Fitting a nanobody to a patch of small and nonpolar side chains on sarcosine oxidase subunit gamma

A surface made largely of glycine, alanine, valine and proline offers few side chains for hydrogen bonding, and a binder must recognise it nonetheless. This is the problem posed by a site on sarcosine oxidase subunit gamma from Sphingomonas. All structures and binding outcomes described here come from computation rather than experiment.

The target sequence is: MIEATVSWANIHDLVVIDLWDGALPVFPGVRCVQVEPRRWWAIDAGEGATGIAVAIGAQGACTPIGGGLMRATLSGPGWRDLLSVSGFLDTTARALAPGAIARTVIHHVAVTLLVTSEAECEVYCASSYARTLEALWHGATGGI

The starting nanobody is: EVQLVESGGGLVQAGGSLRLSCVASGITLSNSANAWYRQPPGNERDWVATIYKEETAYADSVKGRFTVSRDNAKNTLYLQMNSLEPEDTATYYCWDVKAKIWGQGTLVTVSS

In silico complex, binder last:
């Protein structure tokens, strides 16, 4: 059994930021991660989402995501092994170092992975597929 | 050499008004989005308002009571605060999004 914990949360206030050029401005109190060359996610933006849209203006486009995403937080000594049950990822410490971001498929579910620390990663998926991943990982962690 | 300096804070009774100013030097405010944040005692900095060109946005808790504006000739950002409530008590900071700098803050205390 893999020694890892999976914790789920609904994502209500993610903003997708596409910039035509330039670097993303800093928005204090908002965690921004680059997921593609010209695309960032402002995670847990809260009320600040409207301020982000104003600040970006004509430099790009902002797309609020008010629902339809789930985040799994994978933690514990076996969190990398939990990802490897799909057989699709190089889950070595080098490949999934803190700060690593990957867009991939786990058990036919498109996901975005964010490695947040040596002990933890976050997996984002559409809410309609969260049960599939939950069932997979429940089995791997020795759930009932 | 780049600075933002907030002023206009003070003690005011509930229902009162204050106007905060943020004077920029070393940068031109109109080249960027500018924002007001506030830090209540013992809490994190919360977003209050943002202005860029003709567009503004406000936190729900201040909509209809606060107005952000900018005087480009004076290179100054303003926050007009009306109908102040005790929960508006905080240190208010201005932020320039492009330069990524804070001012030193100006304290607003709203007494009941």
């Amino acid at each position: 059994m893999i020694e890892a914990t999976v914790s789920w949360a609904n994502i209500h206030d993610l903003v997708v930021i596409d910039l035509w050029d330039g670097a993303l401005p800093v928005f204090p109190g908002v965690r921004c991660v680059q997921v593609e060359p010209r695309r960032w996610w402002a995670i847990d933006a809260g009320e600040g989402a409207t301020g982000i849209a104003v600040a970006i203006g004509a430099q790009g486009a902002c797309t609020p995501i008010g629902g339809g995403l789930m985040r799994a937080t994978l933690s514990g000594p076996g969190w990398r092994d939990l990802l490897s049950v799909s057989g699709f990822l190089d889950t070595t410490a080098r490949a999934l170092a803190p700060g690593a971001i990957a867009r991939t498929v786990i058990h036919h579910v498109a996901v975005t992975l964010l490695v947040t620390s040596e002990a933890e990663c976050e997996v984002y998926c559409a809410s309609s597929y969260a049960r599939t991943l939950e069932a997979l990982w429940h089995g791997a962690t020795g759930g009932i | 050499e780049v600075q933002l300096v907030e002023s206009g804070g003070g003690l005011v009774q509930a229902g009162g008004s204050l106007r905060l100013s943020c004077v920029a030097s070393g940068i031109t405010l109109s080249n960027s989005a500018n924002a007001w944040y506030r830090q209540p005692p013992g809490n994190e900095r919360d977003w209050v308002a943002t202005i860029y060109k003709e567009e503004t946005a406000y936190a729900d808790s201040v909509k209809g009571r606060f107005t952000v504006s900018r005087d480009n000739a004076k290179n100054t950002l303003y926050l007009q605060m009306n109908s102040l409530e005790p929960e508006d008590t905080a240190t208010y900071y201005c932020w320039d999004v492009k330069a990524k700098i804070w001012g030193q803050g100006t304290l607003v205390t709203v007494s009941s």

Numbering is sequential along each chain and follows no antibody scheme. Initially, the binder's CDR1 and CDR2 loops meet a target helix bearing Val54 and Ala55, while CDR3 meets the target loop from Pro25 to Pro28. Each mutant is made from the running best, and only improvements are carried forward.

The I51V, K100L mutant is predicted to associate less readily than the starting design. Binder residue 51 still only grazes target Val54, and leucine rests on target Val26 as lysine did. These unchanged contacts leave the loss unexplained.

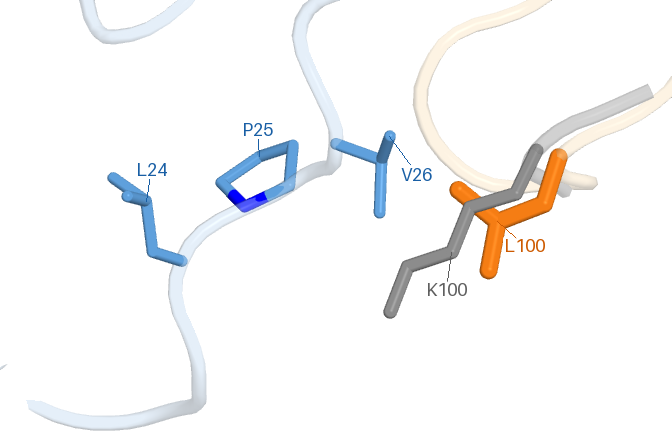
K100L beside target Leu24, Pro25 and Val26, with the old side chain gray, the new orange and the target blue. In every panel, a dashed line is a polar contact in that particular model; the discussion ignores those that don't recur across predictions.

For T50R, A57L and K100R together, predicted affinity is greatly diminished, and no reliable complex emerges. The binder's small Thr50 and Ala57 lay against the target helix, so crowding is plausible, although no single mutation can be blamed.

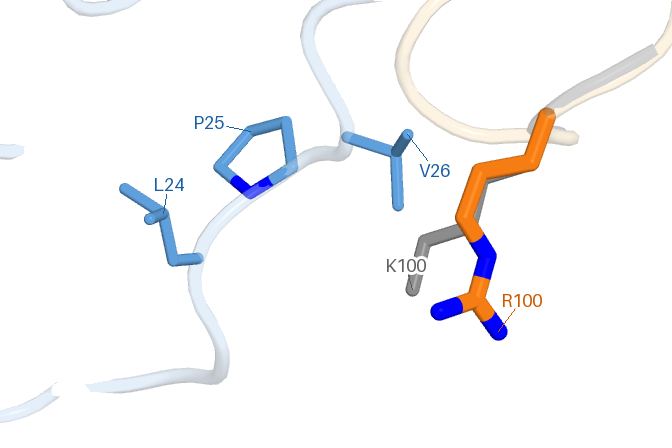
K100R superimposed on the earlier pose, near target Pro25 and Val26.

With I51V, Y52L and T56L, the binder likely ranks far below the running best. Binder Tyr52 had rested on target Val54, which the other two only brushed. The mutant's placement is too uncertain to reveal a cause.

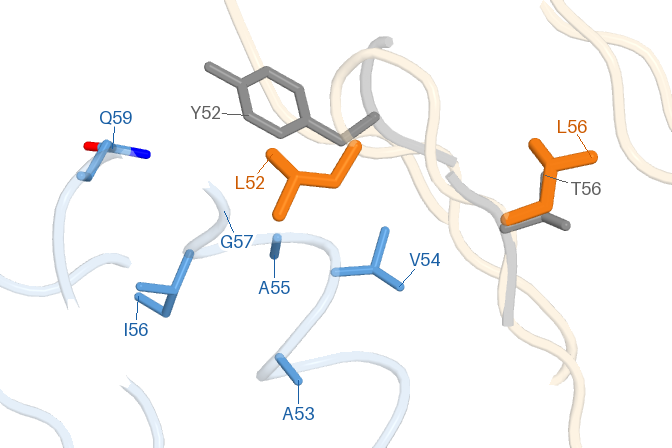
Y52L and T56L superimposed on the earlier pose, near target Val54 and Ala55.

In the modelled complex, the A57K mutant binds far less favorably and finds no dependable orientation. Binder Ala57 sat against the target's Thr50, where a long, charged lysine probably lacks room.

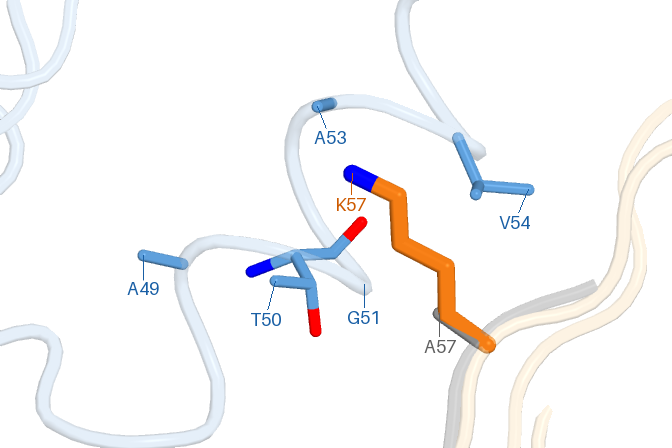
A57K superimposed on the earlier pose, near target Thr50 and Val54.

For T50P, the prediction is much worse, with no convincing binding mode. Binder Thr50 touched target Gly51 and Val54. Proline removes a hydroxyl and a backbone hydrogen-bond donor, and may distort the strand that supports these contacts.

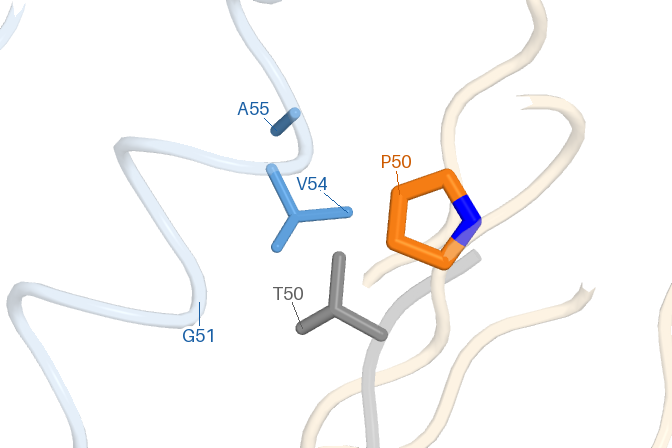
T50P with target Gly51, Val54 and Ala55.

The Y52N, T56K mutant is predicted to associate more readily and becomes the running best. Binder Asn52 keeps tyrosine's contact with target Val54 and adds hydrogen bonds to the backbone of Val54 and Ala55, while binder residue 56 stays peripheral. Binder Ala57 gains target Val54, and binder Thr50 loses target Gly51. A short amide plausibly suits the backbone exposed near a helix end, though the mutations are not separated here.

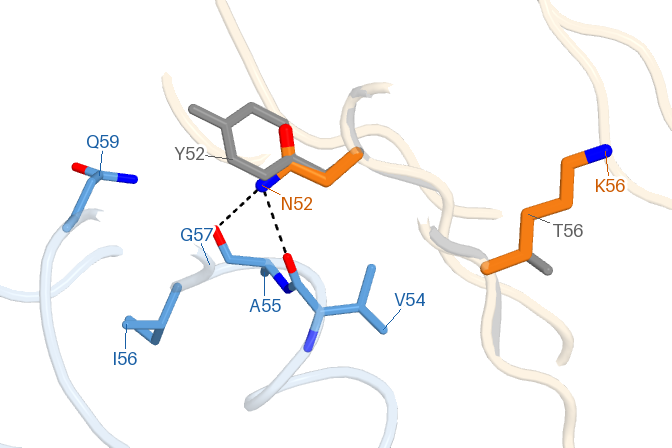
Y52N and T56K with target Val54, Ala55 and Ile56.

After K56R, computed affinity is essentially retained, and lysine stays. Either cationic side chain merely skims target Val54, which probably explains the indifference.

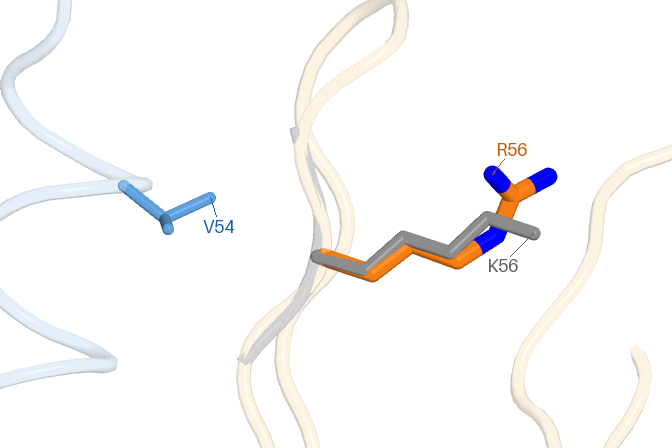
K56R with target Val54.

With W95R, the binder is expected to rank far below the running best, and it cannot be placed reliably. Binder Trp95 covered target Val26 and Pro28, and a flexible cation is presumably a poor substitute for its broad ring.

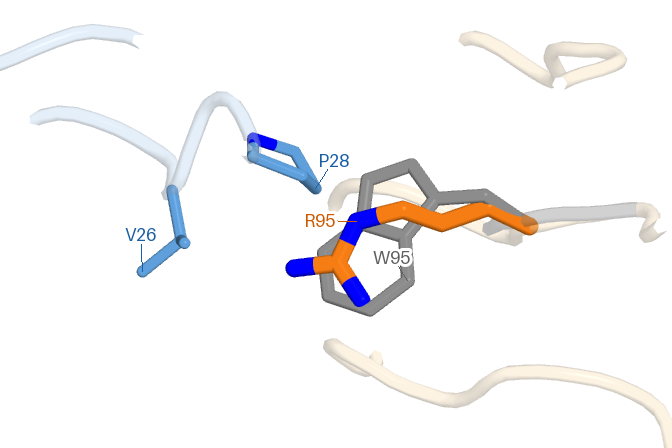
W95R superimposed on the earlier pose, near target Val26 and Pro28.

The T50D, N52R, V97I mutant is modelled to bind far less favorably, without a trustworthy pose. It removes the binder's hydrogen-bonding Asn52, introduces charges where target Val54 lay, and enlarges the residue that met target Pro25. Any of these could contribute.

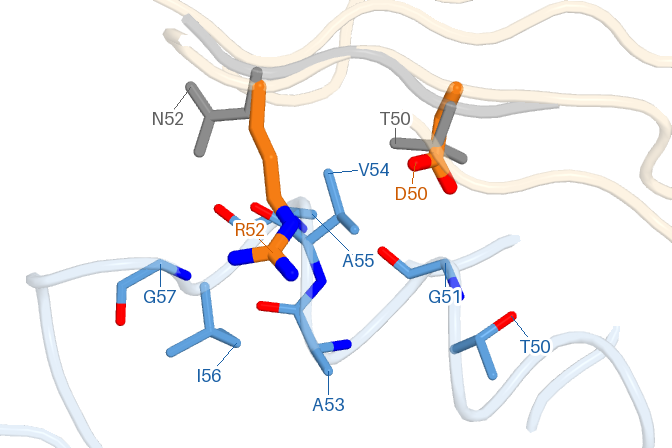
N52R and T50D superimposed on the earlier pose, near target Val54 and Ala55.

For V97Y, the computed verdict is better, and the mutation is kept. Binder Val97 reached only target Pro25, whereas tyrosine also meets Phe27 and Ala55. Its ring appears to bridge the nonpolar surfaces of the target's loop and helix.

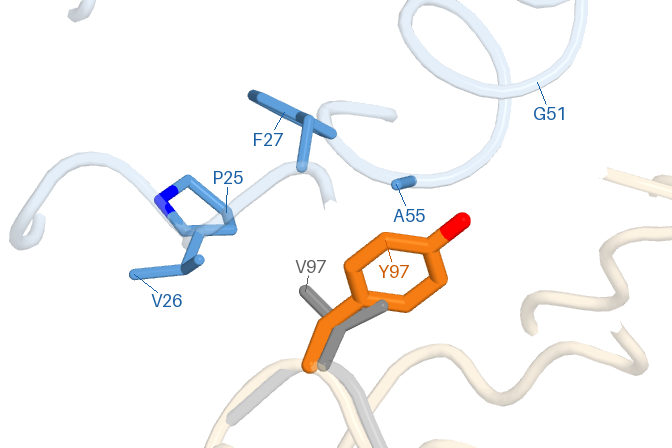
V97Y with target Pro25, Phe27 and Ala55.

The Y97R mutant is predicted to associate far less readily. Arginine hydrogen-bonds to the backbone of target Ala55 and reaches Gln59, but abandons Pro25 and Phe27. Binder Trp95 shifts onto target Pro25, Phe27 and Ala55, losing its packing and hydrogen bond with Val26. The new polar contact apparently cannot repay the lost aromatic packing.

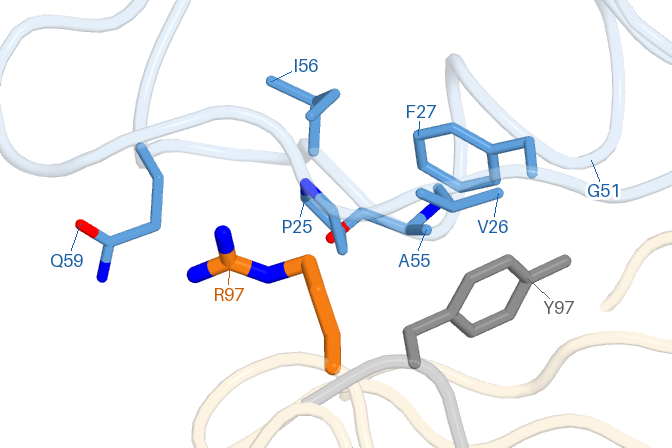
Y97R with target Pro25, Phe27, Ala55 and Gln59.

For A33F with E55N, modelled affinity falls sharply. Binder residues 33 and 55 still touch target Ala55 and Val54, respectively, but target Ala55 loses its contact with binder Thr50 and its hydrogen bond with binder Asn52. The phenyl ring may wedge the surfaces apart, although E55N could also matter.

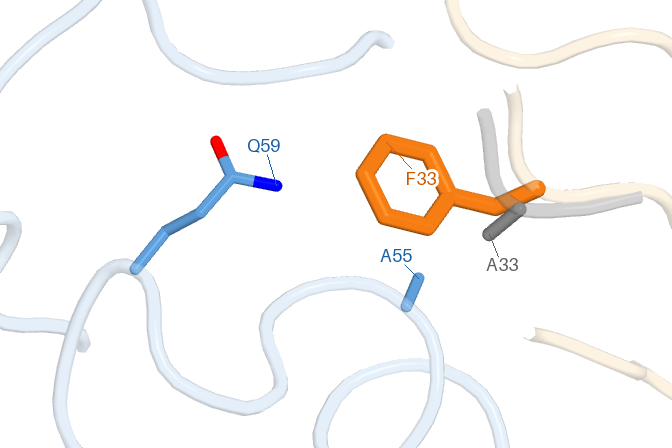
A33F with target Ala55 and Gln59.

With K56A, the binder likely ranks alongside the running best, which is unchanged. Alanine, like lysine, hardly reaches target Val54. The lysine thus seems dispensable, which points to binder Asn52 as the likelier source of their joint gain.

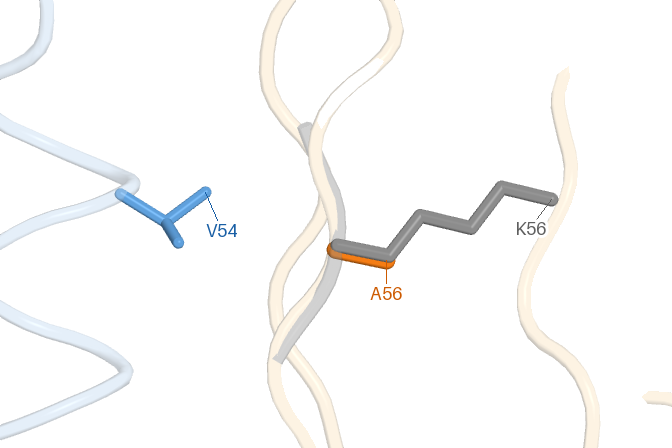
K56A with target Val54.

In the computed complex, the T50I, W95Q mutant binds far less favorably. Isoleucine preserves threonine's contacts with target Val54 and Ala55, but glutamine loses tryptophan's packing on target Val26 and Pro28 and its backbone hydrogen bond to Val26. Binder Ala57 and Lys100 also lose contacts. The missing ring is the likelier cause, consistent with W95R.

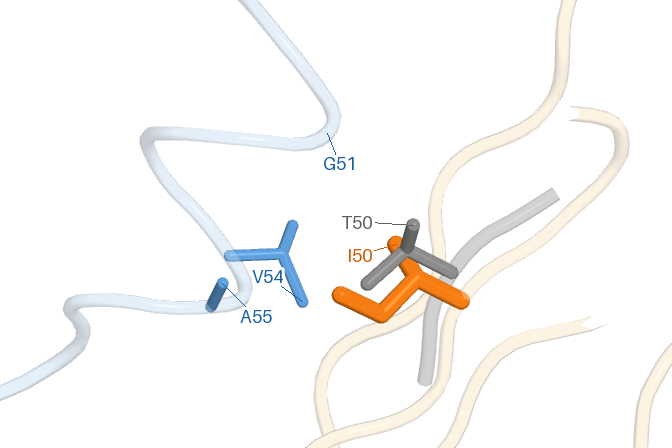
T50I with target Gly51, Val54 and Ala55.

For A33G, K56A and K100N, the prediction is better, and all three enter the running best. Binder Gly33 eases off target Ala55, binder Ala56 makes no lasting contact, and binder residue 100 moves from target Val26 to Pro25. Binder Trp95 gains target Pro25 and Phe27, and binder Arg45 gains target Pro28. Some helix contacts lapse, including the hydrogen bond from binder Asn52 to target Ala55. The binder seems to settle toward the target loop, though no single mutation can be credited.

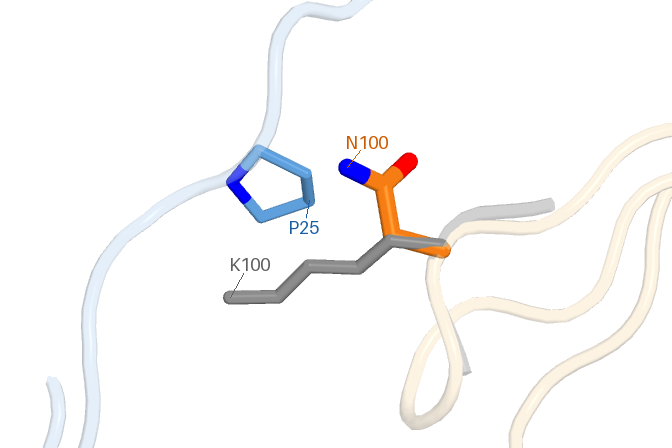
K100N near target Pro25, with the old binder superimposed on the new pose.

The Y58K mutant is predicted to associate about as readily as the running best and is not kept. Neither side chain engages the target persistently, so there is probably little to gain or lose.

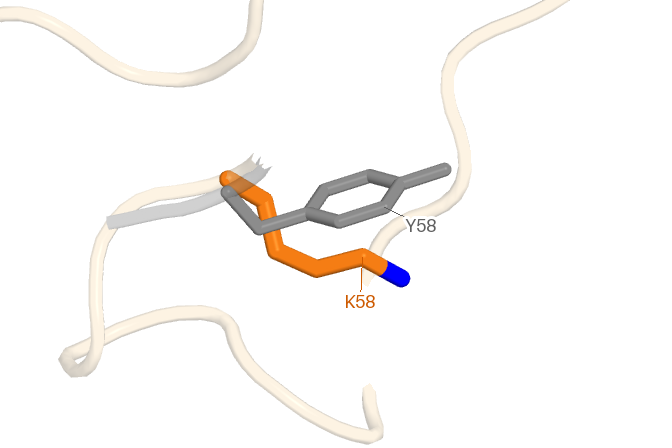
Y58K, with no target residue near enough to draw.

After E55G, expected affinity is roughly retained, and glutamate stays. Glycine gives up most of the contact with target Val54, suggesting that this packing by binder Glu55 contributes little.

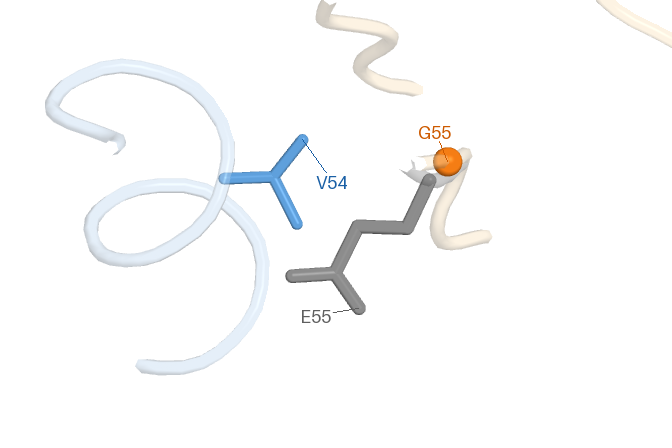
E55G with target Val54.

With G33K, Y58S and Y97G, the binder likely ranks far below the running best, and no credible complex forms. Binder Tyr97 had spanned target Pro25, Phe27, Ala55, Ile56 and Gln59. Removing its ring probably leaves a gap, while binder Lys33 may crowd the helix, but the effects cannot be separated.

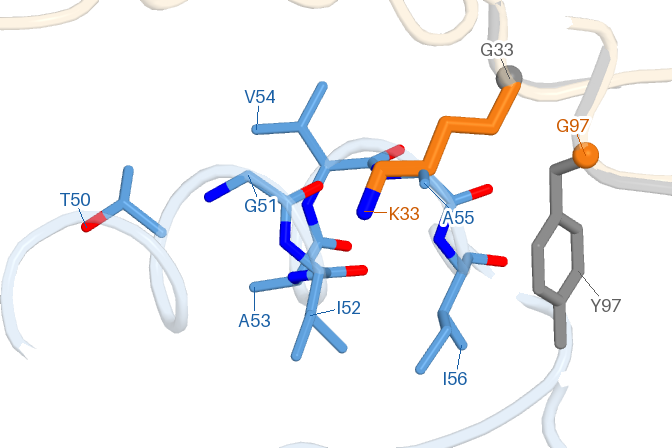
Y97G and G33K superimposed on the earlier pose, near target Val54, Ala55 and Ile56.

The best design overall carries A33G, Y52N, T56A, V97Y and K100N, and is predicted to bind far better than the start. Its sequence is: EVQLVESGGGLVQAGGSLRLSCVASGITLSNSGNAWYRQPPGNERDWVATINKEEAAYADSVKGRFTVSRDNAKNTLYLQMNSLEPEDTATYYCWDYKANIWGQGTLVTVSS

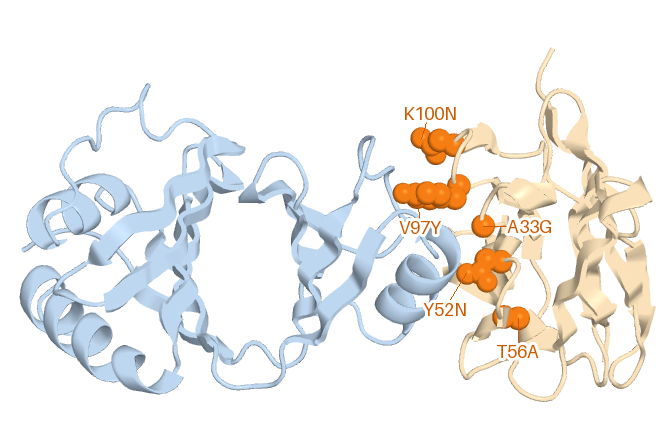
The final complex, with the target pale blue, the binder pale orange and side chains that differ from the start as orange spheres.

The predictions favor aromatic side chains at binder positions 95 and 97, where tryptophan and tyrosine together cover target Pro25, Phe27 and Ala55. Along the helix they favor compact binder residues: glycine or alanine at 33, threonine at 50, alanine at 57, and an asparagine at 52 that hydrogen-bonds to the backbone of target Val54. The binder's framework completes the interface, with Tyr37, Arg45 and Trp102 around target Pro28, and Trp47 against target Glu47 and Gly51.

Binder positions 55, 56 and 58 tolerate the single mutations tried. The predictions disfavor arginine at 95 or 97, lysine at 57 and proline at 50. Less certainly, because those mutations come only in combinations, they also argue against added bulk or charge at 33 and 50.